Point mutants of a nanobody designed against holo-[acyl-carrier protein] synthase

The target was holo-[acyl-carrier protein] synthase from Bacillaceae.

Target sequence: MIMGIGIDITELERWHDNKVSRKVFTHSELQWCKGEPDKYAIIWSIKEAVVKALGTGFRNNITWRDIEVINYQNNYLVKLSENVMNTFKINYNRDVFWVNVTKTNDMVLAQVIWERY

Starting nanobody, numbered sequentially along the chain: QVQLQESGGGLVQAGGSLRLSCTASGRTDILVYMGWFRQAPGKEREFVATVNLVLDSTDYADSVKGRFTISRDNAKNTVYLQMNSLKPEDTAVYYCAATYSLRIFTLSNINYWGQGTQVTVSS

Backbone model:
Amino acid sequence: MIMGIGIDITELERWHDNKVSRKVFTHSELQWCKGEPDKYAIIWSIKEAVVKALGTGFRNNITWRDIEVINYQNNYLVKLSENVMNTFKINYNRDVFWVNVTKTNDMVLAQVIWERY
Amino acid sequence: QVQLQESGGGLVQAGGSLRLSCTASGRTDILVYMGWFRQAPGKEREFVATVNLVLDSTDYADSVKGRFTISRDNAKNTVYLQMNSLKPEDTAVYYCAATYSLRIFTLSNINYWGQGTQVTVSS
């Protein structure tokens, strides 16, 4: 059953100046990005799409660091904080967050589908 | 290709404990889940416990919640199943299982199986 869908688009120009915030990105995300603007744009857009798929915005005290994006063998996985997991009753052996990213010269599009089995 | 080797099975009295180990070798970098299924004589293979190696989460069958604990040692590519408060109903061949699937840990999604280790719980 599809529980939610989220789509986000961000402009690559926004990320050229490496305006990186520890309030948005986890240490693991910063280490993966290593200053590459395209990677910051990708991580940001996925987080936005996840929040939209959850359908809550920033209600329930959800912050950007509650959503961690992991690149694993050319796939993007979503690791959620205990707060988010408890709020939405998420279990990774039941809930899957499908992530697709498309990049053009100018923009990154992230698409997230939250499926529950 | 991935190979799985279980160890730690045996005979134990009801109320006792056992710890199973499963070591993965080969292309272990592709794995998303590792875990355990079990099969009693005349029954279908059933889910016991799993760990998501990427998202660092665990799940258990209802029948073993509170009694069994799955854990891992990433340096050794090994998962463990600590089985406490064992019952005669826990008697089965326990199979280590692994998958590179991004879906969920179910029989239809398992890519690699161990040979199994017998656990026998006497009353």

All structures and outcomes reported here come from computation, and no affinity was measured.

The first mutant, V54W in CDR2, was predicted to weaken binding severely. Val54 of the starting nanobody packed against Tyr72 and Leu77, both on strands of the target, whereas the tryptophan mutant could not be placed on the target with confidence. An indole ring was probably too large for the space that the small valine filled. The starting design remained the parent.

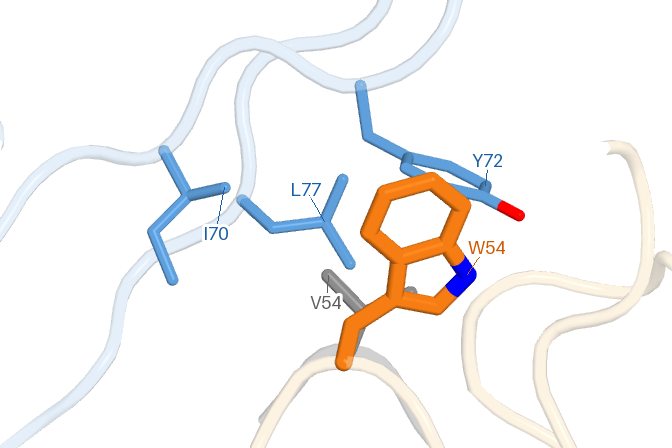
V54W laid onto the parent's pose near target Ile70, Tyr72 and Leu77, with the old side chain in gray, the new one in orange and target residues in blue. Each close-up shows one of several predicted models, with close polar atoms joined by dashes; some don't hold up in repeat predictions, and the text doesn't count them.

S57V, also in CDR2, decreased predicted affinity. Ser57 had rested against Tyr92 in a target loop, and with valine there the complex had no reliable pose. The added bulk or the missing hydroxyl may have been responsible, but the two could not be told apart. Serine was kept.

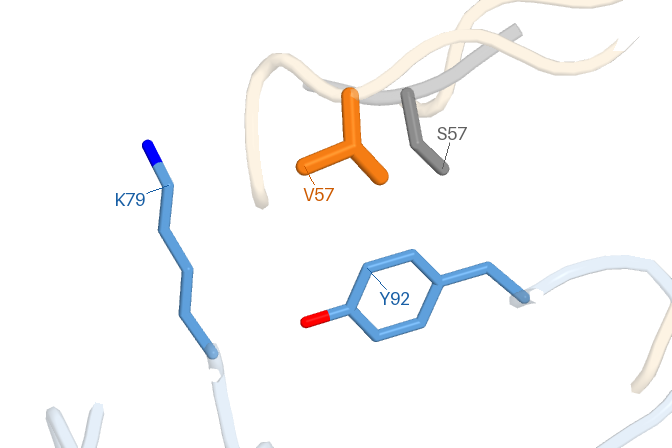
S57V shown with target Lys79 and Tyr92.

The CDR1 mutation I30T was favored by the calculation. Isoleucine and threonine alike only grazed target Tyr72 and Gln73, so the contacts did not account for the gain. A smaller, polar side chain may simply have been better suited to a position at the edge of the interface. This mutant became the parent.

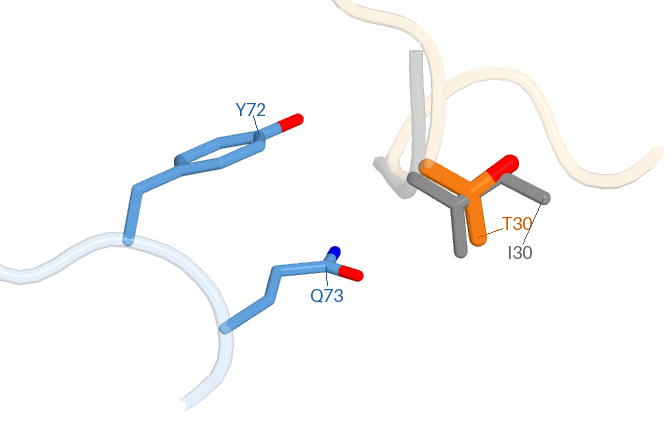
I30T shown with target Tyr72 and Gln73.

L55I in CDR2 was predicted to be very harmful. Leu55 had packed against target Leu77, Lys79 and Tyr92, and its isomer gave no dependable model of the complex. Because the two residues match in size and are both hydrophobic, the result suggested a requirement for shape: isoleucine branches at the beta carbon, one atom closer to the backbone than leucine does. The parent was unchanged.

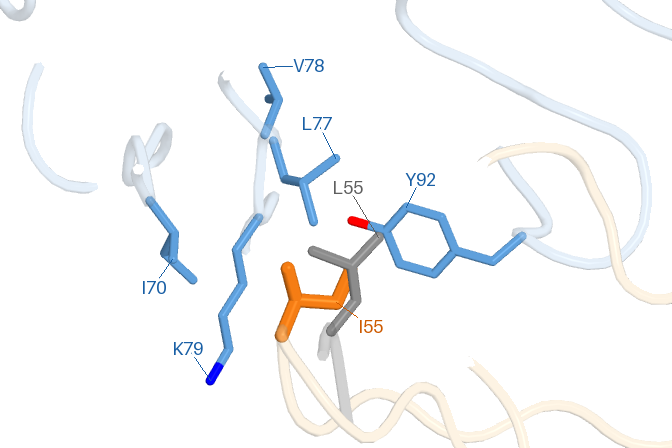
L55I shown with target Ile70, Leu77, Val78, Lys79 and Tyr92.

T30S left predicted affinity essentially unchanged. Like threonine, serine made only glancing contact with target Tyr72 and Gln73. The threonine methyl group thus appeared to contribute little, and either small hydroxyl-bearing residue seemed to suit this CDR1 position. Thr30 stayed in the parent.

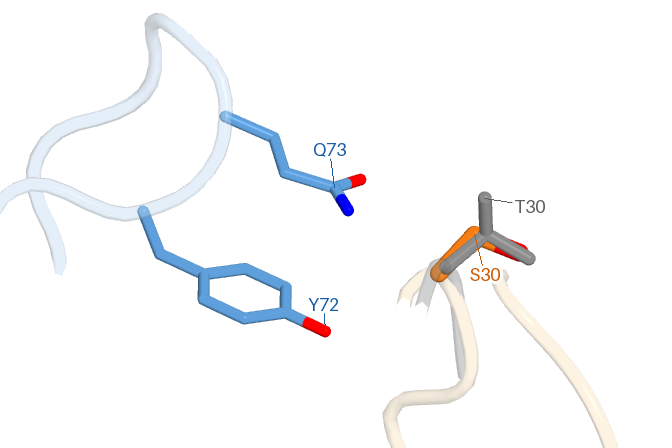
T30S shown with target Tyr72 and Gln73.

In CDR3, F105I was strongly disfavored by the calculation and was not kept. Phe105 had hydrogen-bonded through its backbone to target Asn93, and the position of the isoleucine mutant on the target was uncertain. Since isoleucine has the same backbone groups, the effect was probably indirect. The phenyl ring may have helped hold the loop in a conformation that presented its backbone to the target.

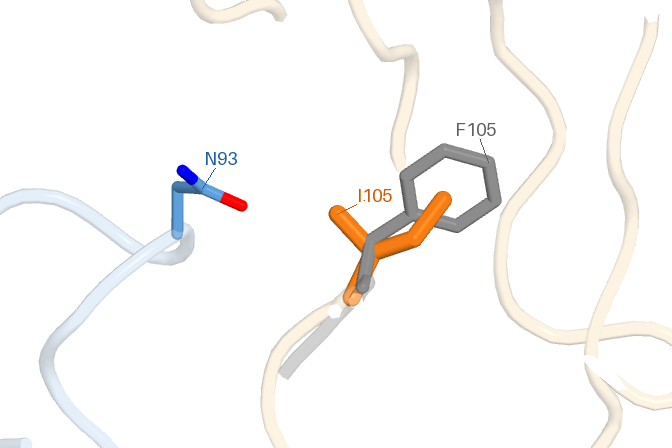
F105I shown with target Asn93.

L55V was predicted to impair binding greatly. The parent's leucine lay against target Leu77, Lys79 and Tyr92, but no trustworthy pose emerged with valine. Valine shares the beta branch of isoleucine and is shorter as well, so this result again suggested that hydrophobicity was insufficient without the shape of leucine. Leu55 was retained.

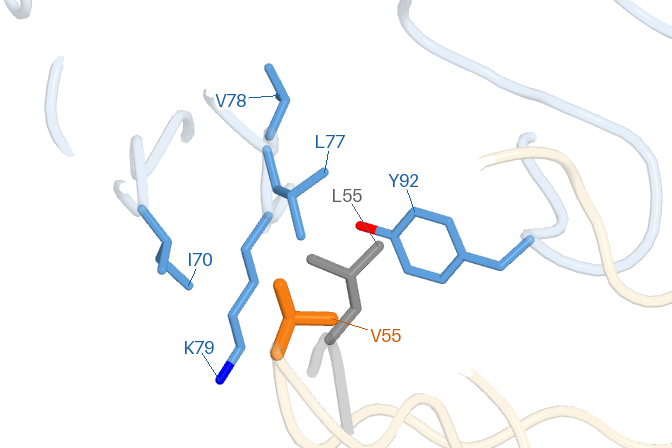
L55V shown with target Ile70, Leu77, Val78, Lys79 and Tyr92.

R103G in CDR3 was predicted to be harmless, though it offered no gain. Arg103 had packed against target Trp98 and Tyr117 and formed a hydrogen bond with the latter, while glycine only brushed Val96 and Trp98. The arginine contacts evidently brought little net benefit, perhaps because ordering a long, flexible, charged side chain cost about as much as they returned. The parent kept Arg103.

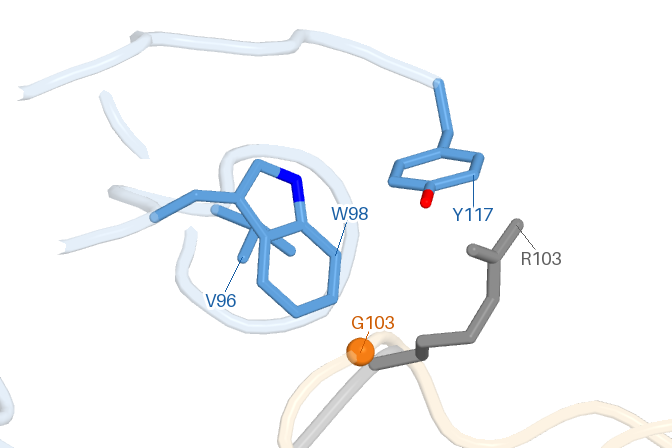
R103G shown with target Val96, Trp98 and Tyr117.

With F105V, predicted affinity decreased sharply. The parent's backbone hydrogen bond to target Asn93 could not be assessed in the mutant, which lacked a well-defined pose. As with isoleucine, a smaller, beta-branched aliphatic residue seemed unable to replace the phenyl ring in supporting CDR3. The mutation was discarded.

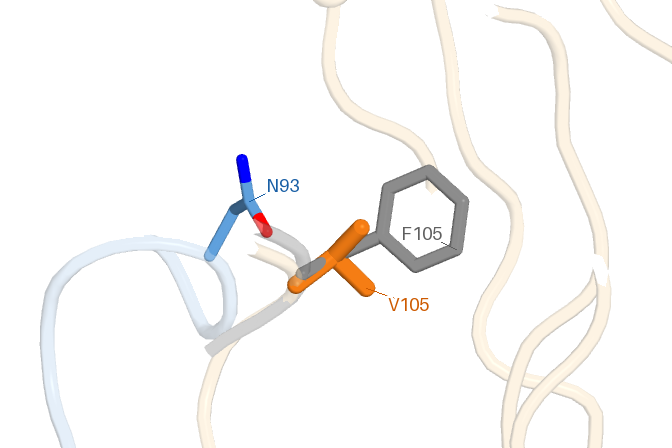
F105V shown with target Asn93.

F105W was predicted to weaken binding, although less than isoleucine or valine at this position. The backbone hydrogen bond to target Asn93 gave way to a marginal contact, and in CDR2 the nanobody's Leu55 lost its packing against target Leu77. An aromatic ring may have preserved part of the role of phenylalanine, with the larger indole shifting how the nanobody sat. Phe105 remained in place.

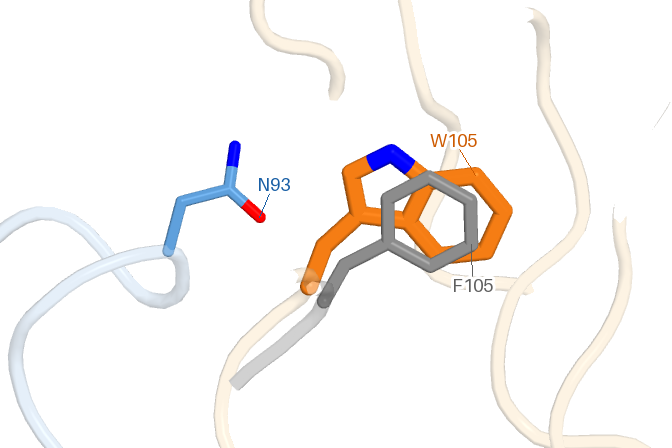
F105W shown with target Asn93.

L55W was heavily disfavored by the calculation. In place of leucine packed against target Leu77, Lys79 and Tyr92, the mutant offered a large, rigid ring, and its binding mode was unresolved. A bulkier residue had now fared as poorly as a smaller one and an isomer, which pointed to a site closely matched to leucine. The parent was retained.

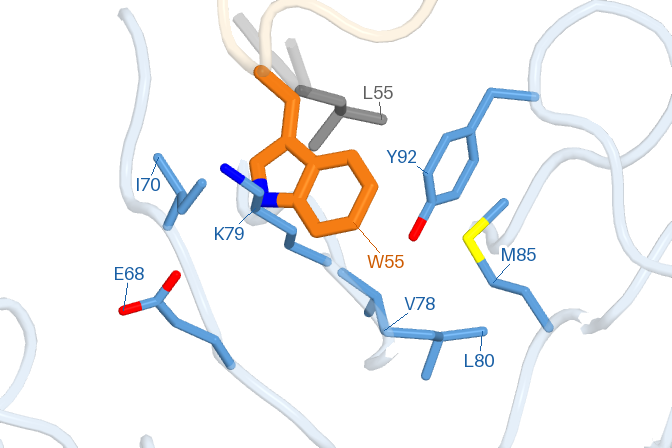
L55W laid onto the parent's pose, with nearby target residues including Ile70, Val78, Lys79 and Tyr92.

The CDR3 mutation I104R increased predicted affinity. Ile104 had packed against target Asn93, Arg94 and Tyr117; arginine kept the contacts with Asn93 and Tyr117 but no longer packed against Arg94. This change did not by itself explain the improvement. Arginine may have suited the largely polar surroundings because its methylene groups can pack while its charged tip stays hydrated. The mutation was carried forward with I30T in the new parent.

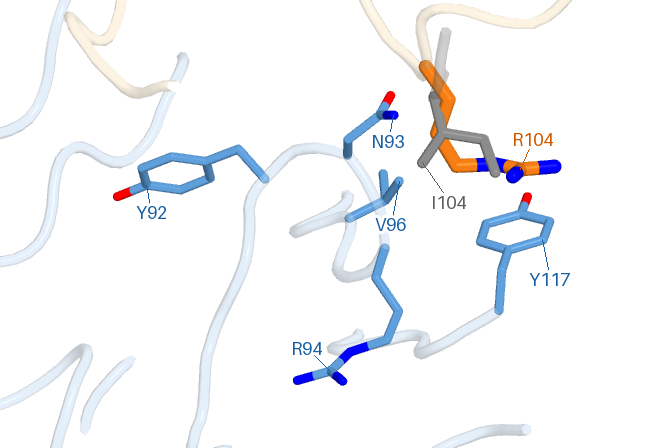
I104R shown with target Tyr92, Asn93, Arg94, Val96 and Tyr117.

At the neighboring position, R103H was predicted to improve binding. In the current parent Arg103 packed only against target Trp98, whereas histidine packed against both Val96 and Trp98. A compact ring probably covered this nonpolar strand surface better than a flexible arginine, consistent with the earlier finding that arginine was no better than glycine. The mutant, now carrying I30T/R103H/I104R, became the parent.

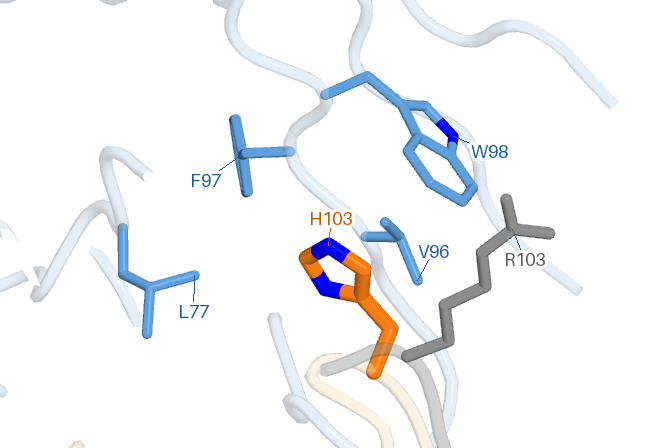
R103H shown with target Leu77, Val96, Phe97 and Trp98.

D59L in CDR2 was predicted to be harmful. Asp59 had both packed against and hydrogen-bonded to target Asn91 and Asn93, and leucine preserved only the packing. The nanobody's Leu55 gained a backbone hydrogen bond to target Lys79, but this apparently did not compensate. The asparagine amides seemed to need a polar partner, which a hydrocarbon side chain could not provide. Asp59 was kept.

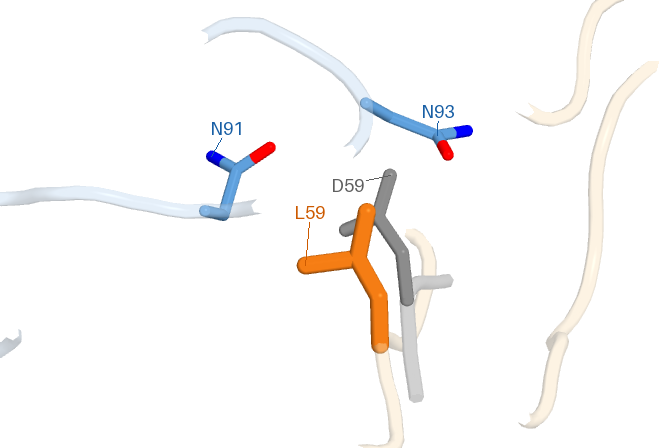
D59L shown with target Asn91 and Asn93.

The CDR1 mutation V32A lowered predicted affinity and was not adopted. Val32 packed against target Tyr72 in the parent, while alanine made no consistent contact with the target. The backbone hydrogen bond from the nanobody's Leu31 to Tyr72 also disappeared. Valine therefore seemed both to cover the tyrosine and to steady the adjacent CDR1 backbone against it.

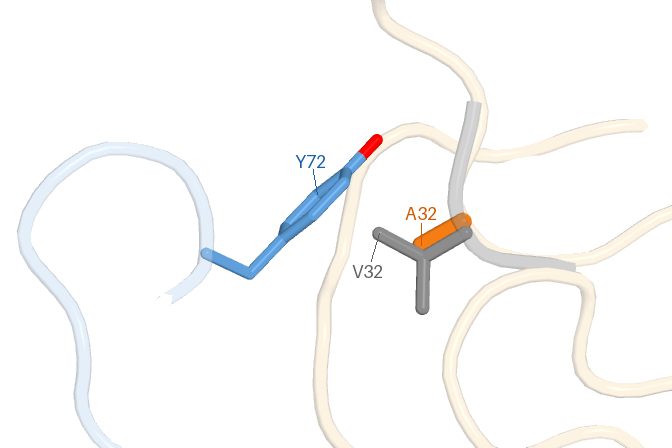
V32A shown with target Tyr72.

L102F in CDR3 was predicted to impair binding severely. Phenylalanine packed against the same target residues as leucine, namely Tyr72, Asn75 and Leu77, but the nanobody's Val32 lost its contact with Tyr72. The larger ring may have crowded the site and displaced CDR1, although the contact changes were modest for so large an effect. The parent kept Leu102.

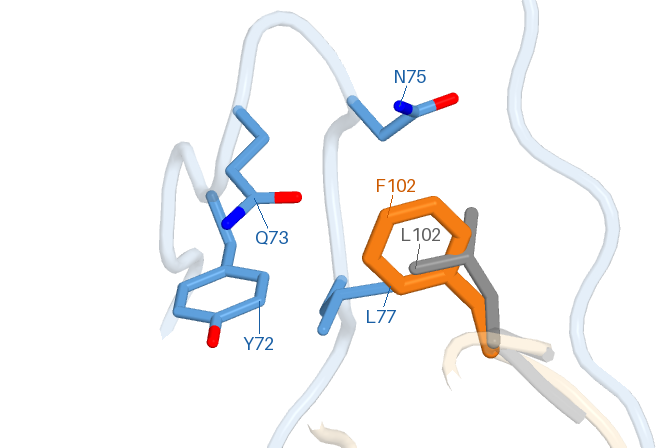
L102F shown with target Tyr72, Gln73, Asn75 and Leu77.

V54T was disfavored by the calculation, though less strongly than tryptophan had been at this CDR2 position. Threonine still packed against target Tyr72 and Leu77, but the nanobody's Leu31 lost its backbone hydrogen bond to Tyr72. Threonine is close to valine in shape, so the likely cost was a hydroxyl group placed against a nonpolar surface. Together, the two mutants suggested that this position needed to be both small and hydrophobic. Val54 was retained.

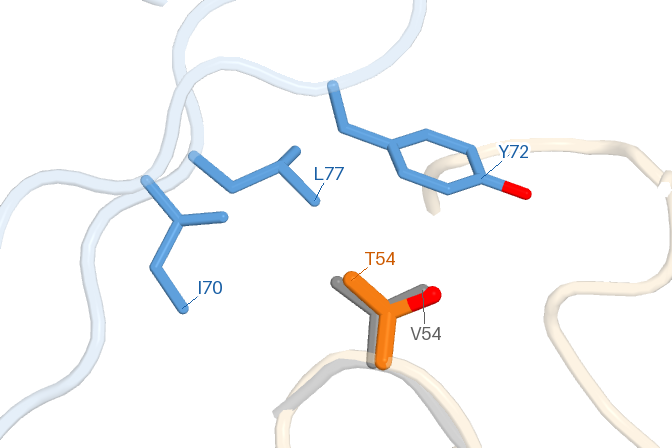
V54T shown with target Ile70, Tyr72 and Leu77.

L31I in CDR1 was predicted to be neutral. The backbone hydrogen bond between Leu31 and target Tyr72 was replaced by a slight contact, with little consequence. That bond therefore seemed dispensable, and its loss was probably not the main reason that V32A and V54T had been disfavored. The parent was left as it was.

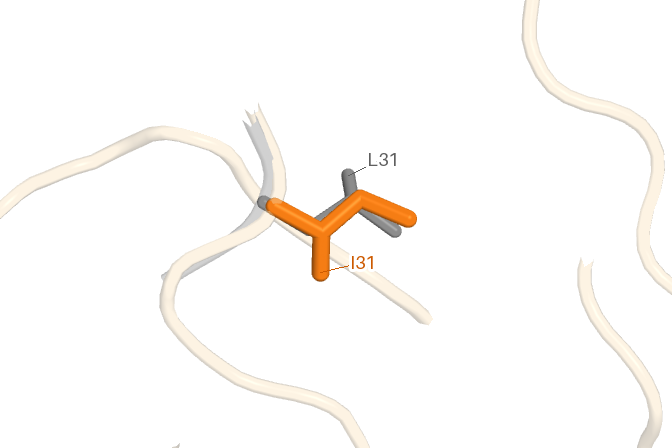
L31I, with no target residue close enough to be drawn.

Y33T, also in CDR1, caused a large decrease in predicted affinity. Tyr33 had formed a hydrogen bond with the backbone of target Tyr92, and threonine made no lasting contact with the target. A new salt bridge between the nanobody's Asp56 and target Lys79 did not offset the loss. Although threonine also carries a hydroxyl group, it was presumably too short to reach the target loop. Tyr33 was kept.

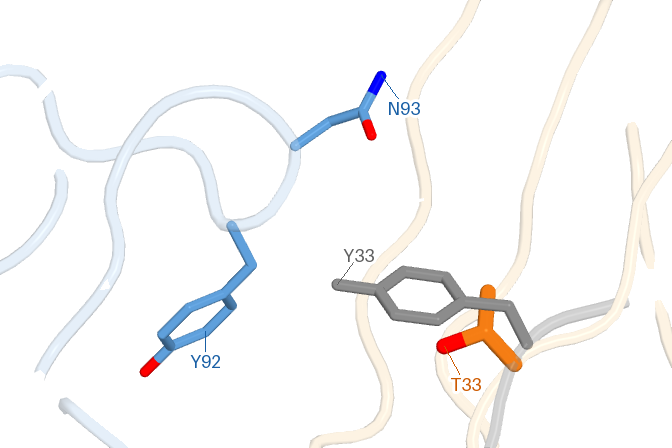
Y33T shown with target Tyr92 and Asn93.

The best design overall was I30T/R103H/I104R, which was strongly favored over the starting nanobody by the calculation and had a confidently predicted interface. In its model, His103 packed against target Val96 and Trp98. Arg104 packed against target Asn93, Val96 and Tyr117 and also formed a hydrogen bond with the backbone of Asn93.

Final nanobody: QVQLQESGGGLVQAGGSLRLSCTASGRTDTLVYMGWFRQAPGKEREFVATVNLVLDSTDYADSVKGRFTISRDNAKNTVYLQMNSLKPEDTAVYYCAATYSLHRFTLSNINYWGQGTQVTVSS

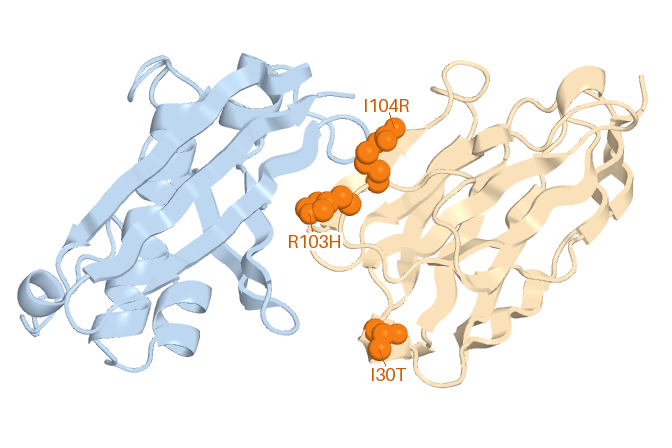
The final complex, with the target in pale blue, the nanobody in pale orange and the side chains that differ from the start as orange spheres.

Taken together, the predictions favored closely fitted aliphatic side chains against the target's strand surface around Tyr72 and Leu77. These were the nanobody's Val32, Val54 and Leu102, with Leu55 alongside them against target Lys79 and Tyr92. At the target loop from Asn91 to Asn93, the predictions favored hydrogen bonding: a long-reaching Tyr33, a polar Asp59 and the backbone of Phe105, whose ring was not matched by any replacement tested. Serine was preferred to valine at nanobody position 57, beside target Tyr92.

The predicted gains came from a compact ring at position 103 facing target Val96 and Trp98, an arginine at 104 beside target Asn93 and Tyr117, and a small polar residue at the peripheral position 30. Position 31 tolerated either leucine or isoleucine. The calculations argued against added bulk at positions 54, 55, 102 and 105, beta branching at 55 and 105, and shorter side chains at 32 and 33. They also disfavored mismatched polarity, whether a hydroxyl at position 54 against the target's nonpolar patch or a hydrocarbon at position 59 against its asparagines.